The target is ribosome-binding factor A from Entomospira.

Target sequence (residues unprefixed below): MNTRRQQRLASTIEQTIMLAISQGEIKDPRVKSEIVITEIDLARDMSQVKVYVGSYLSKDELERAVEGLNSASGLMRSILGRVLQTKQTPRPIFIMDERLKEGFYLGKKIVQANRAAGITEEDVKKAQAEGFGQE

Starting antibody Fv (heavy chain H:, light chain L:, each numbered sequentially): VH: EVQLVESGGGLVKPGGSLKLSCAASGFTFSNYAMSWVRQSPEKRLEWVATIKASGSQTYYPDSVKGRFTISRDNAKNTLYLQMSSLRSDDTAIYYCTRASLGSRAMDYWGQGTILTVSS VL: DIVVTQSPKFMSTSAGDRVSITCKARQDILSLLNWYQQKPGQSPKLLIYRASTRHTGVPDRFTGSGSGTDFTLTISSVQSEDVADYFCQQGLLYPFTFGAGTKLELK

Here is the predicted structure of the unmutated complex.
């Protein structure tokens, strides 16, 4: 399978999944609106497709949505099978986009370091207001 | 702060070719999908192309598919639009835009560069 | 293609008035509807994303509402700097599509 064909299949997969969500085909209540696909990584052997998702939902809400999407993976594969017209239908695997996680991860490290030193969120806000670390 | 600066616009005859560039700064360019959007002389906005953050996927409307190629160089923080087989109805202001991670909104726009296709 | 239809095309109003602009999608687009403001001689700027969330720096007199197919941008007390063209855009499916625009003027 050449790269151009793989790119066309990945595009069809993205559009099919976005449409299925918008039409309410995924009944899991964790899979609510405001999920967007940020990247698609289709395996060359067509065994699986990694579907990266983003949202401005809270991290917990996005994680729960990813769990709901993965619990519906069989339904999604069936939907893809009707559309792709290929010999093998890839199994979708939904993954939270790590670029959102990078922002969360940096915030978590700061909070943990402050707690170990006995610094609270109020202390940090006070320092920011009063000019912490200038000069 | 996010900055997008387009360049490469000009006057081209029908059938001609032109390549636009967009220099990006103030954000992690390789994390964001990028798009080109054009504005006609009648001020209508038309999405023209999107490229995913990794460069793995590109998307076009039928109006430009096969004639335009979006590309990116993540090492140089630069977005490109290669245009060929240009027609008079490609005359527009071309904007470089950044896609938001969670909404597919174009959250930042450049100042635009002008393409005029005229015989 | 998901057509989005914007109305009114033109609006003339007085400073301090409340105005509303509508955008209708031909099919359900969830909340993936965005609003842009373009002041004379400037590039478009994101105003509202995901139907109702203000972009950074947008005054709270701008509110977005709606979901599914029907969306509204409301300016609660129009100011002179709000003279602009306003565009909606759907972000659910490629090709992304824009409304035709609404020109807001002051009397």
């Amino acid at each position: 399978m050449n790269t151009r064909r793989q790119q066309r299949l990945a595009s069809t997969i993205e559009q099919t999944i976005m449409l299925a969500i918008s039409q309410g085909e995924i009944k899991d209540p964790r899979v609510k609106s405001e999920i967007v696909i940020t990247e698609i990584d289709l395996a060359r052997d067509m065994s699986q497709v990694k579907v990266y998702v983003g949202s401005y939902l809270s991290k917990d809400e996005l994680e729960r949505a990813v769990e709901g999407l993965n619990s519906a993976s069989g339904l999604m594969r069936s939907i893809l099978g009707r559309v792709l017209q290929t010999k093998q239908t890839p199994r979708p695997i939904f993954i939270m986009d790590e670029r959102l996680k990078e922002g969360f991860y940096l915030g978590k490290k700061i909070v943990q370091a402050n707690r170990a030193a006995g610094i609270t969120e109020e202390d940090v806000k006070k320092a920011q207001a009063e000019g912490f670390g200038q000069e | 702060e996010v900055q997008l600066v387009e360049s490469g616009g000009g006057l081209v005859k029908p059938g001609g070719s032109l390549k636009l560039s967009c220099a990006a700064s103030g954000f992690t360019f390789s994390n964001y999908a990028m798009s080109w959007v054009r504005q006609s002389p009648e001020k209508r906005l038309e999405w023209v192309a999107t490229i995913k953050a990794s460069g793995s996927q590109t998307y076009y409307p039928d109006s430009v598919k096969g004639r335009f190629t979006i590309s990116r160089d993540n090492a140089k923080n630069t977005l490109y639009l290669q245009m060929s087989s240009l027609r008079s109805d490609d005359t527009a202001i071309y904007y470089c835009t950044r896609a938001s991670l969670g909404s597919r909104a174009m959250d930042y726009w450049g100042q635009g560069t002008i393409l005029t296709v005229s015989s | 293609d998901i057509v989005v239809t914007q109305s009114p095309k033109f609006m003339s109003t007085s400073a301090g008035d409340r105005v509303s602009i509508t955008c209708k999608a031909r099919q359900d687009i969830l909340s993936l509807l965005n609003w842009y403001q373009q002041k004379p001689g400037q590039s478009p700027k994101l105003l509202i994303y995901r139907a109702s969330t203000r972009h950074t720096g947008v005054p709270d007199r701008f509110t977005g509402s709606g979901s599914g197919t029907d969306f509204t941008l409301t300016i609660s007390s129009v100011q002179s700097e709000d003279v602009a063209d306003y565009f909606c855009q759907q972000g659910l499916l490629y090709p992304f599509t824009f409304g035709a625009g609404t020109k807001l003027e002051l009397k």

All structures and effects of mutations described here are computational predictions, not measurements.

The first variant carries L:D28Q in CDR-L1, where the aspartate only grazes target S22. The predicted effect on binding is favorable, and this variant becomes the reference. The glutamine is equally peripheral, although H:S56 gains a backbone hydrogen bond to Q7. The local contacts do not explain the gain.

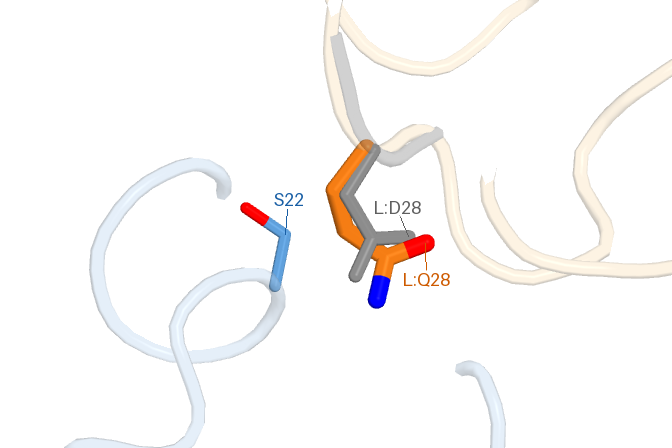
L:D28Q near S22, with the old side chain gray, the new one orange and target residues blue. Dashes in these pictures mark polar contacts in a single prediction; the text follows the consensus of the predictions, so the two can differ.

The next variant combines H:S100N in CDR-H3 with L:L30T. The serine hydrogen-bonds to Y56, and the leucine lies against S22 and E34. With these mutations, the reference is predicted to be outperformed, and both are retained. H:N100 keeps the hydrogen bond and also packs against Y56, while L:T30 contacts S22 and S33. The H:S56 bond to Q7 disappears. Fuller contact with Y56 or a small polar residue beside the serines may help.

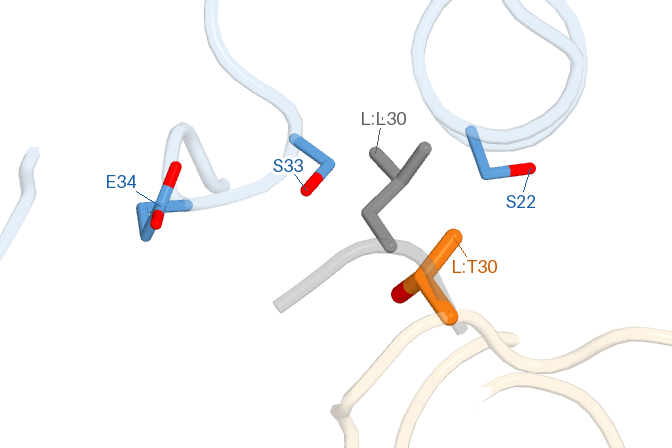
L:L30T beside S22, S33 and E34.

H:L101V and H:R104V both alter CDR-H3. The leucine brushes V36, T38, G54 and L100, while the arginine forms a salt bridge with E14 and packs against M18 and V36. This variant is expected to bind less tightly than the reference and is dropped. H:V101 packs against L100, but H:V104 retains only V36, which L:L32 no longer contacts. Loss of the salt bridge is a plausible cause, since valine has neither the charge nor the reach.

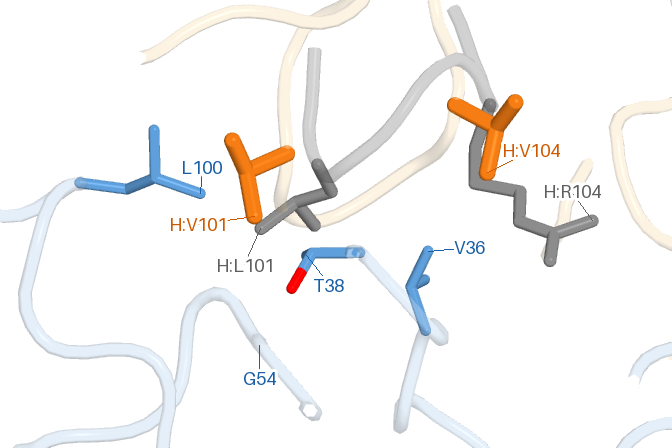
H:L101V and H:R104V with V36, T38, G54 and L100.

H:G102Y is tested with L:T30Q, L:Y49V and L:Y94S. The glycine just reaches L100, and the threonine contacts S22 and S33. Framework residue L:Y49 rests on Y56, and L:Y94 in CDR-L3 packs against Q15 and hydrogen-bonds to it through the backbone. The computed effect is strongly unfavorable, and the reference stands. The pose shifts, H:Y102 contacts S55, Y56, L100 and F104, and L:Q30 bonds to the S22 backbone. However, L:V49 loses Y56 and L:S94 scarcely reaches Q15. The new contacts apparently cannot offset these losses or the displacement.

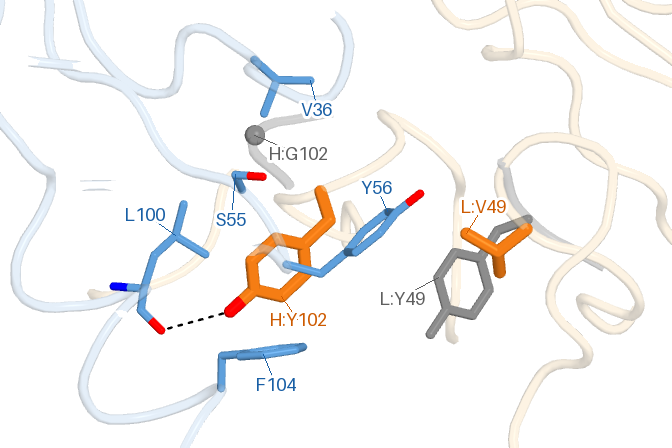
H:G102Y and L:Y49V with V36, S55, Y56, L100 and F104.

L:F96W changes a CDR-L3 residue with no persistent target contact. The reference is predicted to remain by far the better binder. The tryptophan also lacks target contact, yet the pose moves. Because this position typically lies between the heavy and light domains, the larger ring may disturb the support for the binding loops.

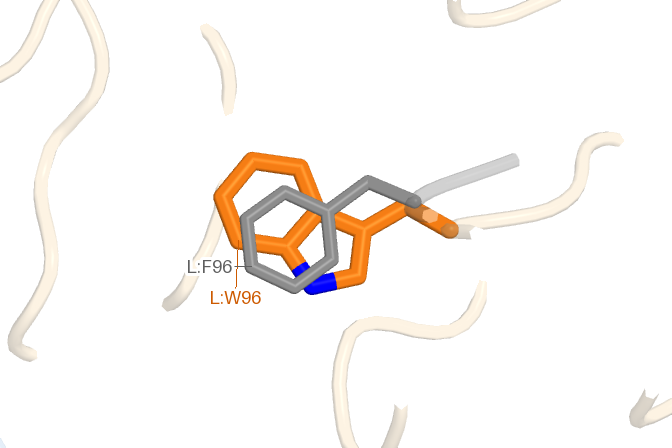
L:F96W, with no target residue close enough to be drawn.

L:T30Q is next paired with L:Y94T, replacing the residues that contact S22 and S33, and Q15, respectively. This variant is expected to bind much less tightly and is discarded. L:Q30 hydrogen-bonds to both serines, and L:T94 adds a side-chain bond to Q15. However, the pose shifts, separating H:N31 from R99 and H:K52 from T38, and breaking the H:A53 backbone bond to E39. The local gains seem to come at the expense of the heavy chain's fit.

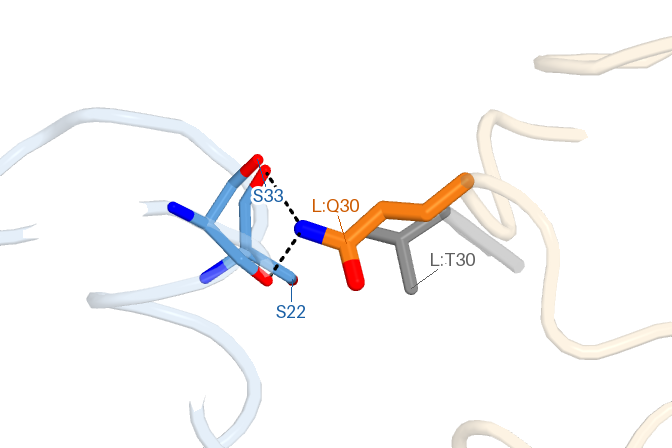
L:T30Q beside S22 and S33.

Another variant combines H:Y59R with L:Y94M. H:Y59, in CDR-H2, packs against S11 and hydrogen-bonds to E14, while L:Y94 lies along Q15. The predicted effect is strongly unfavorable, so neither is kept. In a shifted pose, H:R59 retains S11 and forms a salt bridge with E14, whereas L:M94 keeps the backbone bond to Q15 without the packing. Serine, threonine and methionine at L:94 all accompany large declines, suggesting that the ring matters, although none is tested alone.

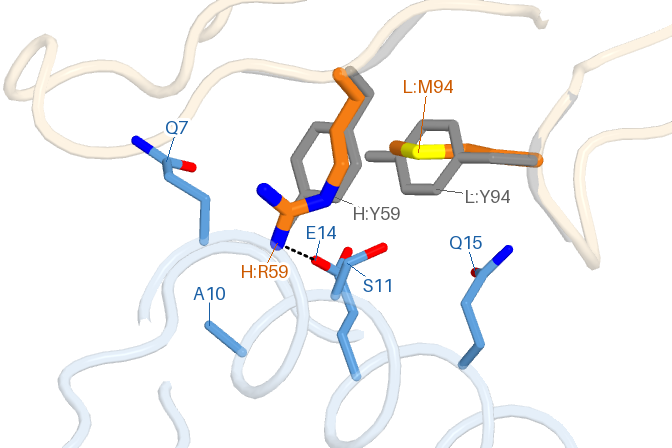
H:Y59R and L:Y94M with Q7, A10, S11, E14 and Q15.

H:S56K, H:S103T, L:L32F and L:T53N are introduced together. H:S56 grazes Q7, E39 and I40, L:L32 packs against V36, and the other two lack stable target contacts. This variant is predicted to outperform the reference and replaces it. As the pose adjusts, L:F32 spans M18 and V36, H:T103 packs against Y56, and L:N53 approaches the same ring. Backbone hydrogen bonds form from H:K56 to Q7, H:N31 to R99 and H:G102 to Y56. Better coverage of the hydrophobic patch and Y56 may contribute, but no mutation can be credited individually.

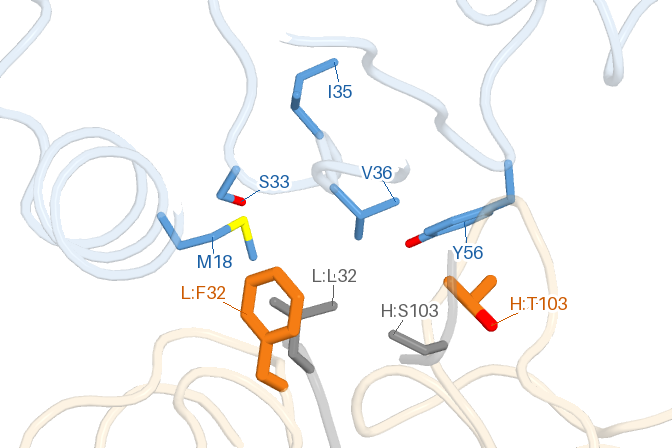
L:L32F and H:S103T with M18, S33, I35, V36 and Y56.

The reversion H:K56S is paired with L:L92F. The lysine's backbone bonds to Q7, and the leucine contacts M18 and S22. The variant is expected to bind less tightly and is set aside. H:S56 bonds to E39 instead, L:F92 exchanges M18 for L19, and H:N31 loses its bond to R99. Either the lost backbone bonds or reduced coverage of M18 could be responsible.

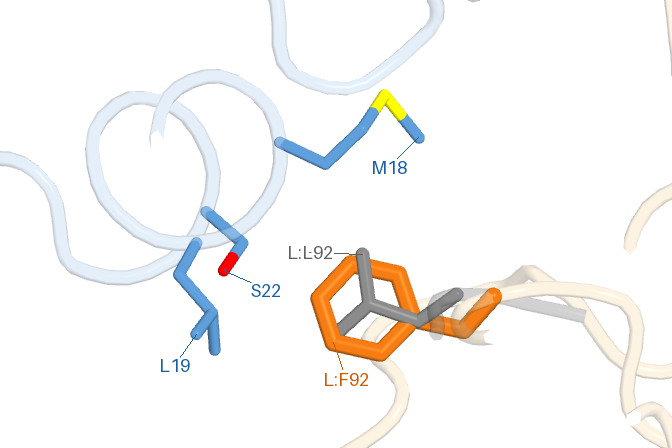
L:L92F beside M18, L19 and S22.

H:N31W and H:K52T replace the CDR-H1 asparagine that engages R99 and the CDR-H2 lysine that pairs with E14. The computed effect is unfavorable, and the reference is unchanged. H:W31 covers R99, E102 and G103 without the hydrogen bond, and H:T52 only skims T38 and E39. The pose moves, and H:Y59 also releases E14. Added aromatic surface probably does not compensate for the lost polar interactions.

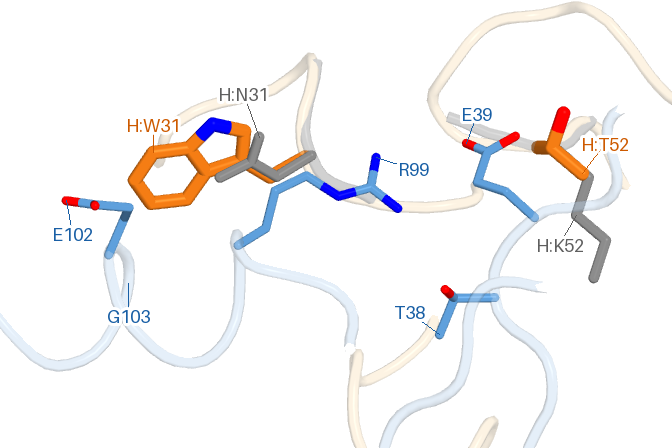
H:N31W and H:K52T with T38, E39, R99, E102 and G103.

The next combination is H:S30T, H:Y59I, L:F32S and L:R50D. H:S30 grazes R99, H:Y59 engages S11 and E14, and L:F32 covers M18 and V36. L:R50, in CDR-L2, bonds to the backbone of S33 and E34 and packs against E34 and Y56. The reference is predicted to be roughly matched and stays in place. H:T30 remains peripheral, H:I59 and L:S32 give up most or all contact, and L:D50 bonds to Y56 but sits near the like-charged E34. In the shifted pose, new hydrogen bonds from L:Y94 to E14 and H:T58 to Q7 may offset these costs.

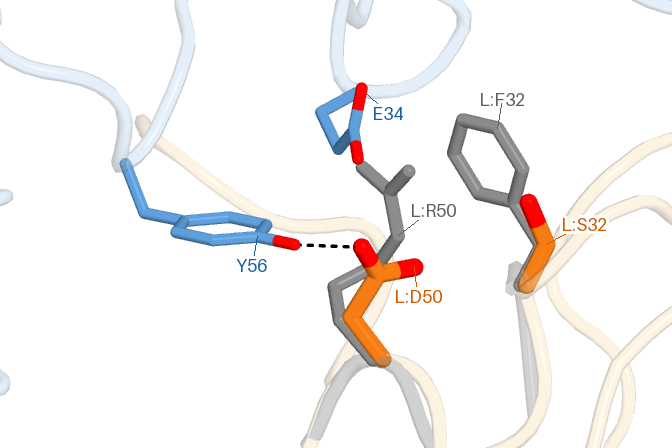
L:R50D and L:F32S with E34 and Y56.

H:L101S is combined with L:Y49T, L:R50H and L:R54H. H:L101 now contacts T38, R99 and L100. L:Y49 rests on Y56, L:R50 engages S33, E34 and Y56, and L:R54 has no regular partner. This variant is expected to bind about as well as the reference and is not adopted. The pose shifts, H:S101 keeps only L100, and L:H50 retains its packing without the hydrogen bonds. L:T49 and L:H54 make no lasting contact. The contacts leave this tolerance unexplained.

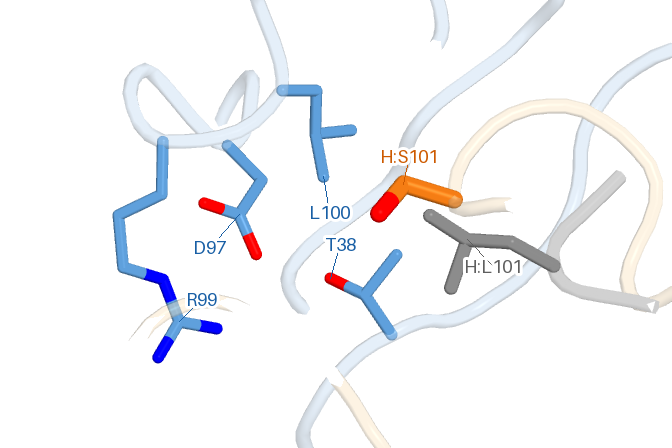
H:L101S with T38, D97, R99 and L100.

Another variant carries H:R98Y, H:L101A, L:Y49I and L:L93A. H:R98, at the base of CDR-H3, has no stable target contact. H:L101 lies against T38, R99 and L100, L:Y49 against Y56, and L:L93 against Q15 and L19. The predicted effect is strongly unfavorable, and the variant is rejected. H:Y98 remains out of contact, H:A101 keeps T38 and L100, and L:I49 keeps Y56, but L:A93 hardly reaches Q15. The pose shifts, and backbone bonds to R99, E39 and Y56 break. Since small residues at H:101 and L:49 are tolerated above, altered loop support at H:98 or lost packing at L:93 is the likelier cause.

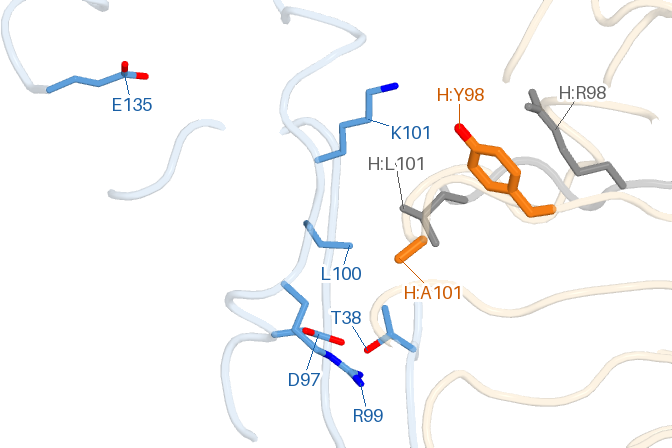
H:L101A and H:R98Y with T38, D97, R99, L100, K101 and E135.

H:N31L, L:Y49F, L:R54G and L:L93V are also tested together. H:N31 bonds to R99, L:Y49 contacts Y56, L:R54 has no regular partner, and L:L93 spans Q15 and L19. The reference is predicted to remain the better binder. L:F49 preserves its contact and L:G54 makes none, but H:L31 packs against R99 without a hydrogen bond and L:V93 retains only L19. H:L101 also loses T38 and R99. Looser contact around R99 and Q15 may explain the decline.

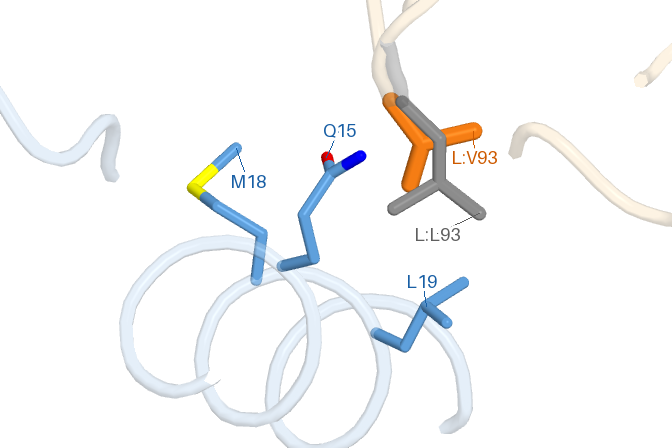
L:L93V beside Q15, M18 and L19.

The best design carries H:S56K, H:S100N, H:S103T, L:D28Q, L:L30T, L:L32F and L:T53N. Its modelled interface is confident, and it is predicted to bind far better than the starting Fv.

Final sequence: VH: EVQLVESGGGLVKPGGSLKLSCAASGFTFSNYAMSWVRQSPEKRLEWVATIKASGKQTYYPDSVKGRFTISRDNAKNTLYLQMSSLRSDDTAIYYCTRANLGTRAMDYWGQGTILTVSS VL: DIVVTQSPKFMSTSAGDRVSITCKARQQITSFLNWYQQKPGQSPKLLIYRASNRHTGVPDRFTGSGSGTDFTLTISSVQSEDVADYFCQQGLLYPFTFGAGTKLELK

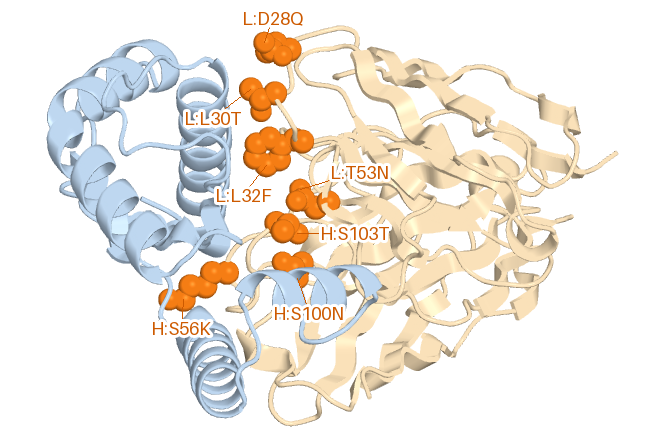
The final complex, with the target pale blue, the binder pale orange and side chains that differ from the start as orange spheres.

For this target, the predictions favor long, positively charged residues at H:52 and H:104 to pair with E14, together with hydrogen bonds from H:A53 and H:S54 to E39. The surface spanning Q15, M18, L19 and V36 suits tyrosine at L:94 and leucines at L:92 and L:93, with phenylalanine at L:32 useful but apparently replaceable. Small residues fit at the margins: asparagine at H:31 for R99, threonine at L:30 for S22, and glycine and threonine at H:102 and H:103 for Y56. H:59, H:101, L:49 and L:50 tolerate change in some combinations.

The predictions disfavor tryptophan at L:96 most directly. On evidence from combined mutations, they also argue against removing the charges facing E14, replacing L:Y94 or H:R98, shortening L:L93, and placing glutamine at L:30 or a hydrophobic residue at H:31. Extra local contacts appear to be of little value when they cost established interactions elsewhere.